# A nanobody against a Dyadobacter Hsp90 activator homologue

A site that mixes nonpolar side chains with charges and exposed backbone poses a double problem: a binder must cover the greasy surface while leaving the polar groups with partners. The target here is an Activator of Hsp90 ATPase homologue 1/2-like C-terminal domain-containing protein from Dyadobacter, possibly a single domain of it. All structures and binding effects described here are computed, not measured.

Target sequence: MNDYQKHMETDQSAAVVYAALTEHIQHWWSTDLTGAAAQAGDSFTIGFGETRKTFKILEATPCTRVVWTCTKAYIDLNSLQNKGEWVGTRLVWTLDDRGENTTLTFLHEGLSPDLECYTVCEDGWNTFLASLGDYLATGKGAPFLKV

Starting nanobody: QVQLQESGGGLVMTGGSLRLSCAVSGRTFRVFAVAWFRQAPGKEREFVSGMLRFDGSTYSADSVKDRFTISRDKTKNTVYLQMNSLKPEDTAVYYCAARVQFAYSEKEIEEGYDYWGQGTQVTVSS

Structure prediction before any mutation:
């Protein structure tokens, strides 16, 4: 499998991790966020300047699993012929509470090196998953800041 | 958080070369782009050359693109500006700057720099 994937650990409970993915996305990913991500059927849009991505929540099982699908995307990078490559991809967050820590596995189904946007999107995920890690560890992330 | 220190400035004759260095320290994993700017006496600060982290691509102002080259030493967190064929109008204080805010677009390479060095003087004499 060559789809983008990341494994993370935190001392925080699965409930805290779940809240970060459903209630506190603006604290680690981007402050340019509208909509809701709390339950299946919700939709949210997240922005990075002119870049915008919209997700629908397919599954939100407390402390266990969150799944988003990308329903709209515009990546504002001139080198891309298809600026909407994320549309139809799935973002799968799996939480495993092991008592002393929680393991978080992220899989972006459909985001692979075959896509034109892979290099910038891999860099973006590396950046913002590190931000999520900081948020979980300290209460303070490094999200993209809306002007 | 991120600190930048320029070096390598000085006096050089028209047609000469200099290499400026920018040592980047602190939370360097957050640095998305590094760029050089310059400010000549009585003028506004202007973008000279910048480099994006995600693919190493570089962008330079038209006035210098055939003469100046930005590069990076991946092992030392150091960014360079090689300046060739220097002209008196290149005389300025040169600043290194770092942007930590991720962007999907190269349109922002000239703006949004969060951290700045103290500057190094380059003087090109006739």
């Amino acid at each position: 499998m060559n789809d983008y994937q990341k494994h993370m650990e935190t001392d925080q409970s699965a409930a805290v991790v779940y809240a970060a993915l459903t209630e506190h996305i603006q604290h680690w990913w981007s402050t340019d966020l509208t909509g809701a991500a709390a339950q299946a059927g919700d939709s949210f849009t997240i922005g990075f300047g002119e870049t915008r991505k919209t997700f629908k929540i397919l599954e939100a099982t407390p402390c266990t699993r969150v799944v988003w699908t990308c329903t709209k995307a515009y990546i504002d990078l001139n080198s891309l012929q298809n600026k909407g490559e994320w549309v139809g991809t799935r973002l799968v967050w799996t939480l495993d509470d092991r008592g002393e820590n929680t393991t978080l596995t992220f899989l972006h189904e459909g985001l692979s090196p075959d896509l034109e946007c892979y290099t910038v999107c891999e860099d973006g995920w590396n950046t913002f998953l590190a931000s999520l890690g900081d948020y979980l560890a300290t209460g303070k992330g490094a999200p993209f800041l809306k002007v | 958080q991120v600190q930048l220190q320029e070096s390598g400035g000085g006096l050089v004759m028209t047609g000469g070369s200099l290499r400026l260095s920018c040592a980047v320290s602190g939370r360097t994993f957050r640095v998305f782009a590094v760029a050089w700017f310059r400010q000549a006496p009585g003028k506004e600060r202007e973008f000279v050359s910048g480099m994006l982290r995600f693919d190493g691509s570089t962008y330079s102002a038209d006035s210098v693109k055939d003469r100046f080259t930005i590069s990076r030493d991946k092992t030392k967190n150091t960014v360079y500006l090689q300046m060739n064929s220097l002209k008196p109008e290149d005389t300025a204080v040169y600043y290194c700057a770092a942007r930590v805010q991720f962007a999907y677009s190269e349109k922002e390479i000239e703006e949004g720099y969060d951290y700045w060095g103290q500057g190094t003087q380059v003087t090109v004499s006739s």

Numbering runs sequentially along each chain, without an antibody scheme. In the starting model, the binder's CDR2 meets a target helix through R53 and F54. In CDR3, F102 lies against the same helix, Y104 reaches from it to the neighbouring strands, Q101 meets the loop around target F144, and residues 105 to 107 make polar contacts with target D76 and N78.

Each variant is built on, and compared with, the best design so far, called the reference.

## CDR1 and the aromatic contacts

The variant with R to Y at position 27 is predicted to bind less well than the reference. The binder's R27, in CDR1, has no lasting contact with the target, and with tyrosine there the complex cannot be placed reliably. The contacts do not explain the loss, and the edit is dropped.

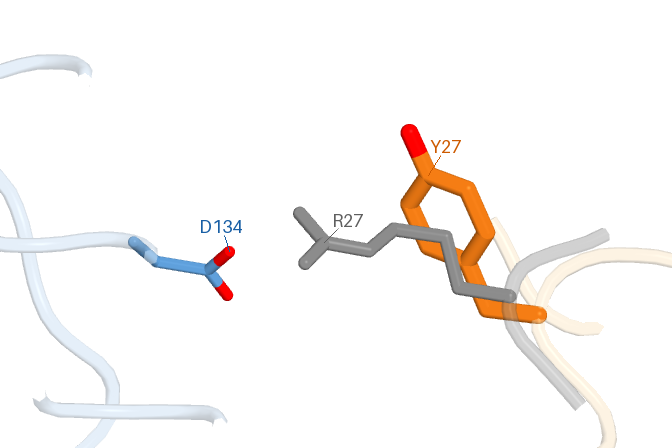
R to Y at position 27 near target D134, with the old side chain in gray, the new one in orange and target residues in blue. Each close-up shows one of several predicted models, with close polar atoms joined by dashes; the text goes by what most predictions agree on, which may be fewer bonds.

When Y to F at position 104 is applied, binding is expected to weaken greatly. The binder's tyrosine rests against target F48, T51, I75 and V120 and forms a hydrogen bond with target K53. Phenylalanine lacks only the hydroxyl, yet yields no dependable model of the complex. That hydroxyl plausibly suits a site where nonpolar surface borders polar groups, and Y104 stays.

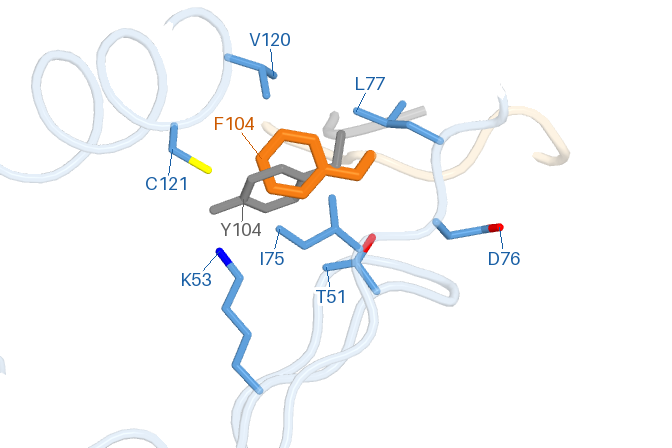
Y to F at position 104, among target residues including T51, K53, I75 and V120.

A variant combining F to M at position 54 with F to E at position 102 has far lower predicted affinity. Binder F54 covers target T119, V120 and D123, while F102 covers V120, D123, G124 and F128. With both rings gone, the binding mode is uncertain. A glutamate beside nonpolar surface and the acidic D123 is a likely liability, but the two edits cannot be separated, and neither is kept.

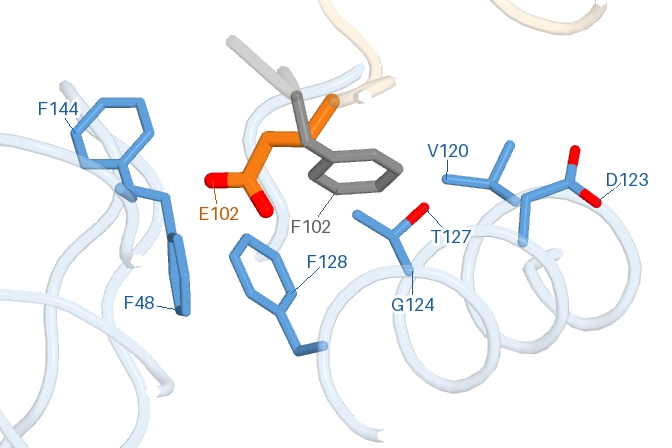
F to E at position 102, with target residues including V120, D123, G124 and F128.

## CDR3 and its CDR2 neighbour

The binder is altered by E to F at position 108, and its modelled grip tightens. The glutamate has no persistent partner, whereas the phenylalanine just grazes target F48 and G49. Binder Y104 also shifts, gaining target G124 and F128 while giving up I75 and the hydrogen bond to K53, so that bond is evidently not indispensable. The benefit may owe as much to this resettling as to the new ring's light contact. This variant becomes the reference.

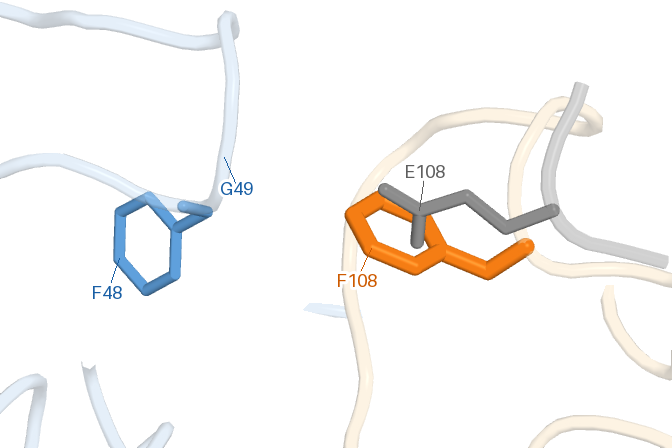
E to F at position 108, beside target F48 and G49.

Swap in A to L at position 103 and the result is a much weaker binder by prediction. The alanine only skims target F48, T51 and F144, and the leucine variant has no reliable placement. The larger side chain may be hard to accommodate with the loop as it sits in this reference, which keeps its alanine.

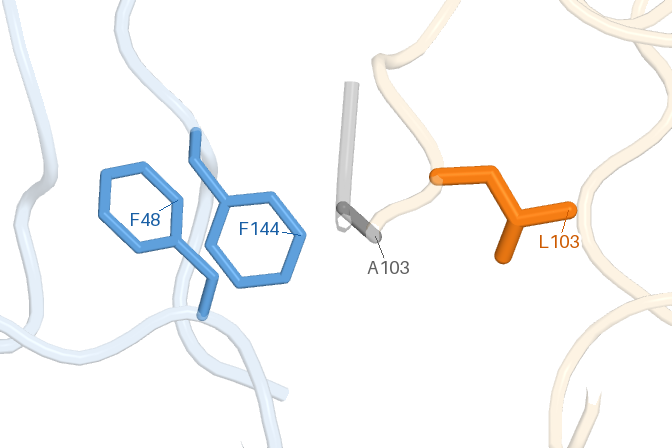
A to L at position 103, near target F48 and F144.

A variant carrying F to Y at position 54 and A to T at position 103 is computed to bind less well. Threonine gains contact with target F144. However, where binder F54 covers target L77, T119, V120 and D123, the tyrosine merely brushes D123, and binder Y104 loses target F128. Reduced coverage of the helix probably outweighs the gain, though neither edit can be blamed alone. Both are discarded.

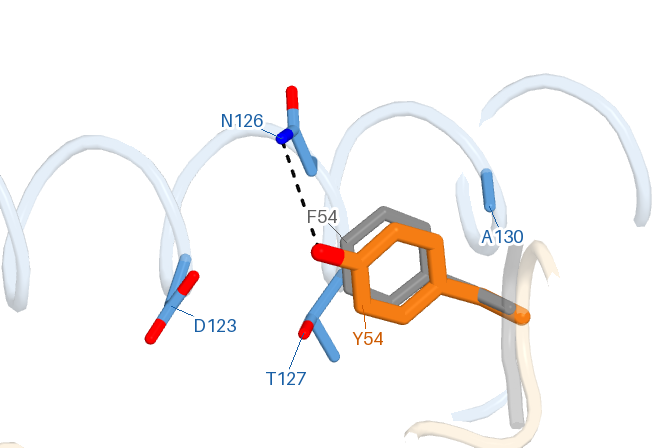
F to Y at position 54, with the old binder laid onto the new pose, near target D123, N126, T127 and A130.

## CDR1 and the loops facing the site

When F to L at position 29 and F to M at position 102 are applied together, binding should weaken sharply, according to the prediction. Binder F29 has no consistent target contact, but F102 spreads over the helix from V120 to F128. The variant gives no trustworthy complex. A flexible methionine may be a poor substitute for a flat ring over target G124, although the CDR1 edit could contribute. The reference stands.

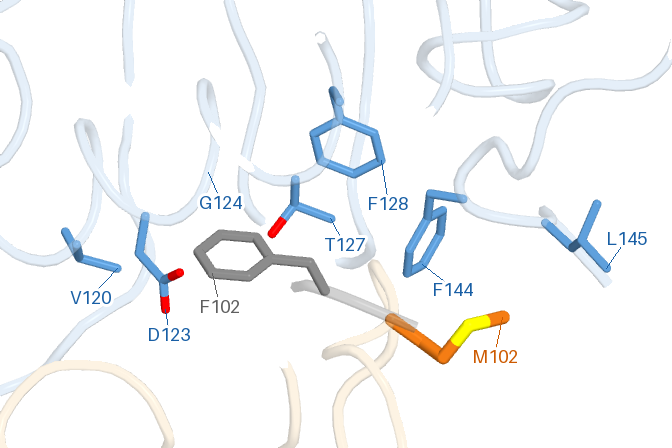
F to M at position 102, with the variant laid onto the earlier design's pose, near target V120, D123, G124 and F128.

The variant with S to T at position 105 and F to L at position 108 has lower predicted affinity. Threonine preserves the serine's hydrogen bond to the backbone of target D76 but loses its close packing there. Leucine gives up the ring's light touch on target F48 and G49. Either loss could account for the result, and neither edit is retained.

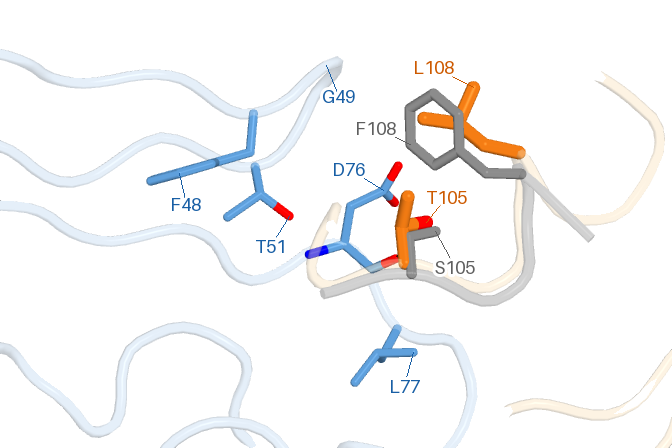
S to T at position 105 and F to L at position 108, with target F48, G49, T51, D76 and L77.

The binder is altered by F to W at position 29 and E to F at position 106, and its computed grip loosens greatly. Binder E106 lies against target L77 and N78, hydrogen bonding to both the side chain and backbone of N78. A phenylalanine side chain cannot form such bonds, which may be why no convincing complex emerges. The bulkier tryptophan, at a position without regular target contact, could also be responsible. Both edits are set aside.

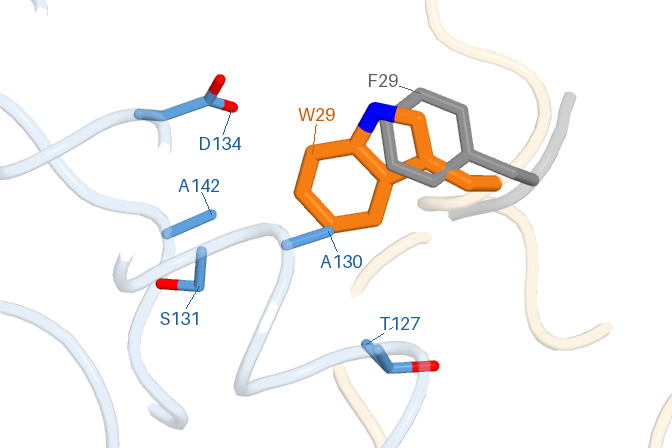
F to W at position 29, with target T127, A130, S131, D134 and A142.

Swap in F to D at position 29 and F to Y at position 54, and the outcome is a stronger predicted binder. Position 29 still has no stable partner. This time Y54 covers target T119, V120 and D123, losing only L77. Binder Y104 recovers target I75 and the hydrogen bond to K53 while leaving G124 and F128. Binder E106 gains a hydrogen bond to the backbone of target S79, and S105 loses its bond to D76.

The earlier Y54 variant fares worse, so the tyrosine's effect appears to depend on its companion edit. Neither edit earns the credit alone, and both enter the reference.

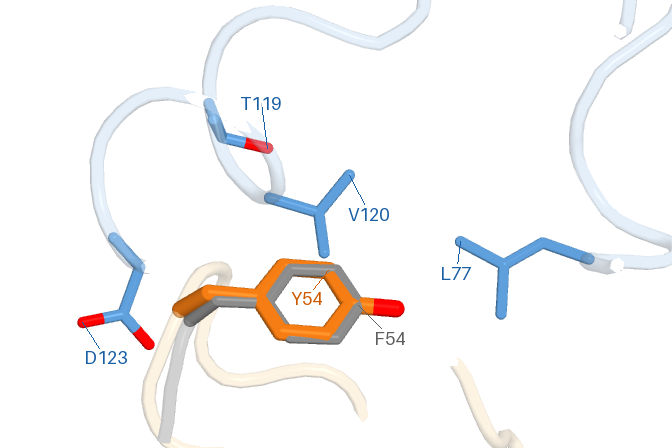
F to Y at position 54, beside target L77, T119, V120 and D123.

## The base of CDR3 and the helix face

The variant with V to T at position 100 is judged, by computation, to bind better than the reference. Neither side chain engages the target, but binder F32 now meets target D123. Threonine is shaped like valine with a hydroxyl in place of one methyl, and it may adjust how CDR3 sits against CDR1. The effect is presumably indirect, and the edit is carried forward.

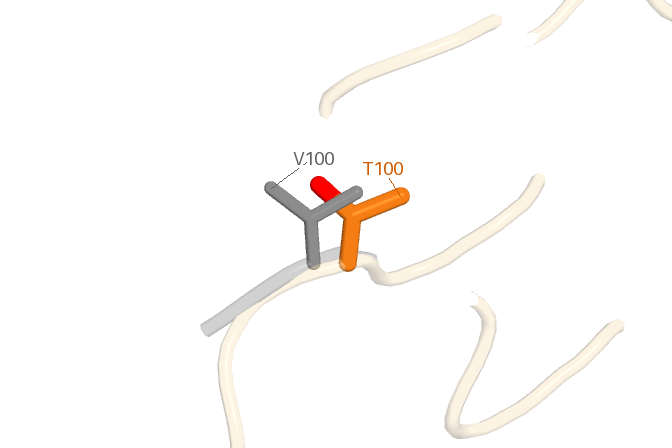
V to T at position 100, with no target residue close enough to be drawn.

When Y to N at position 54 is applied, binding is predicted to weaken greatly. Tyrosine touches target V120 and D123 in this reference, whereas asparagine reaches only D123. Binder F102 also loses V120, and E106 loses its hydrogen bonds to target S79. A salt bridge regained between binder K107 and target D76 does not compensate. A small polar side chain seems unable to cover this part of the helix, so Y54 stays.

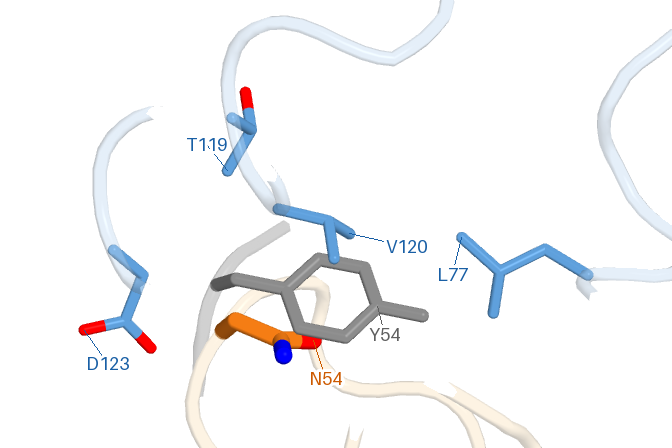
Y to N at position 54, with target L77, T119, V120 and D123.

A variant joining A to L at position 103 with Y to M at position 113 has higher predicted affinity. The alanine makes no sustained contact in this reference, while leucine settles against target F144, a natural nonpolar pairing. Binder Q101 regains its hydrogen bond to the backbone of target L145, and F32 leaves D123. Position 113 stays clear of the target before and after.

The same leucine fares very poorly in an earlier reference, so M113 or the intervening edits may help it fit. Both edits are adopted.

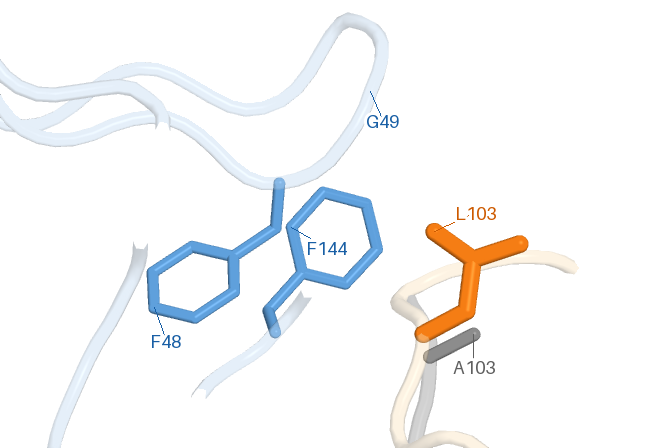
A to L at position 103, with target F48, G49 and F144.

The binder is altered by R to Y at position 53, and its modelled grip loosens. Arginine forms a salt bridge with target D123, whereas tyrosine finds no lasting partner. Loss of the charge pair is the likely cause, and R53 is retained.

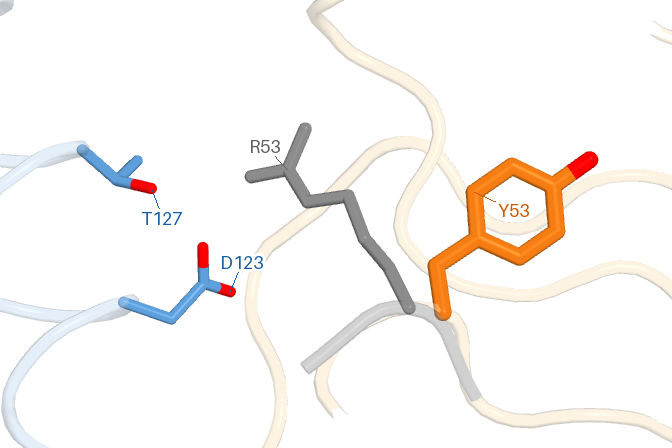
R to Y at position 53, near target D123 and T127.

Swap in F to G at position 32 and the nanobody becomes a far weaker binder in the prediction. The CDR1 ring rests on target T127 in this reference, and glycine leaves that contact empty. Glycine also makes the backbone more flexible, which may explain why the penalty is so large. The edit is rejected.

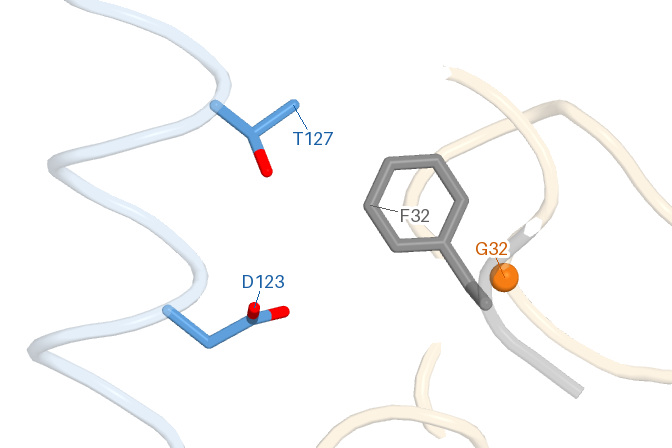
F to G at position 32, near target D123 and T127.

## The whole interface

The best design carries D29, Y54, T100, L103, F108 and M113. It is predicted to bind far better than the starting nanobody, and its interface is modelled with confidence.

Final sequence: QVQLQESGGGLVMTGGSLRLSCAVSGRTDRVFAVAWFRQAPGKEREFVSGMLRYDGSTYSADSVKDRFTISRDKTKNTVYLQMNSLKPEDTAVYYCAARTQFLYSEKFIEEGMDYWGQGTQVTVSS

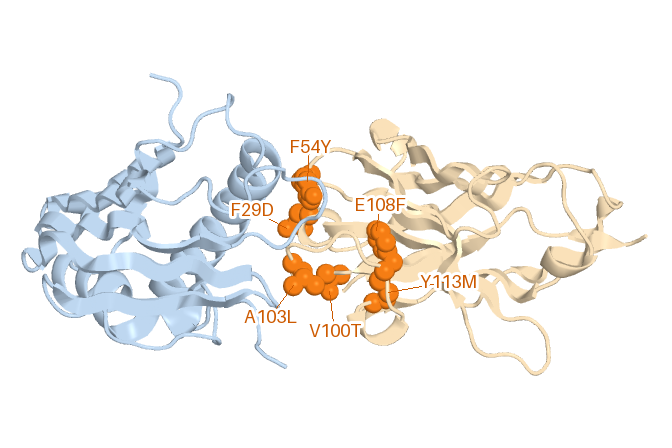
The final complex, with the target in pale blue, the binder in pale orange and the side chains that differ from the start as orange spheres.

The predictions favor aromatic coverage of the target helix: binder F or Y at 54 over V120 and D123, F102 over G124 and F128, and F32 against T127. They favor tyrosine at 104, which links the helix to the strands, and arginine at 53 to pair with target D123. At the edges, binder E106 supplies hydrogen bonds to target N78 and S79, and Q101 to the backbone of L145. Leucine at 103 suits target F144, but only in a compatible background. F108 and T100 are also favored, probably in part through their effects on the loops.

The predictions disfavor shrinking the rings at 32 and 54, removing the hydroxyl at 104 and losing the charge at 53. Replacements for F102 and E106 also fare badly, though they are tested only in pairs. Positions away from the target need care too, since edits at 27 and 100 shift predicted binding without any direct contact being seen.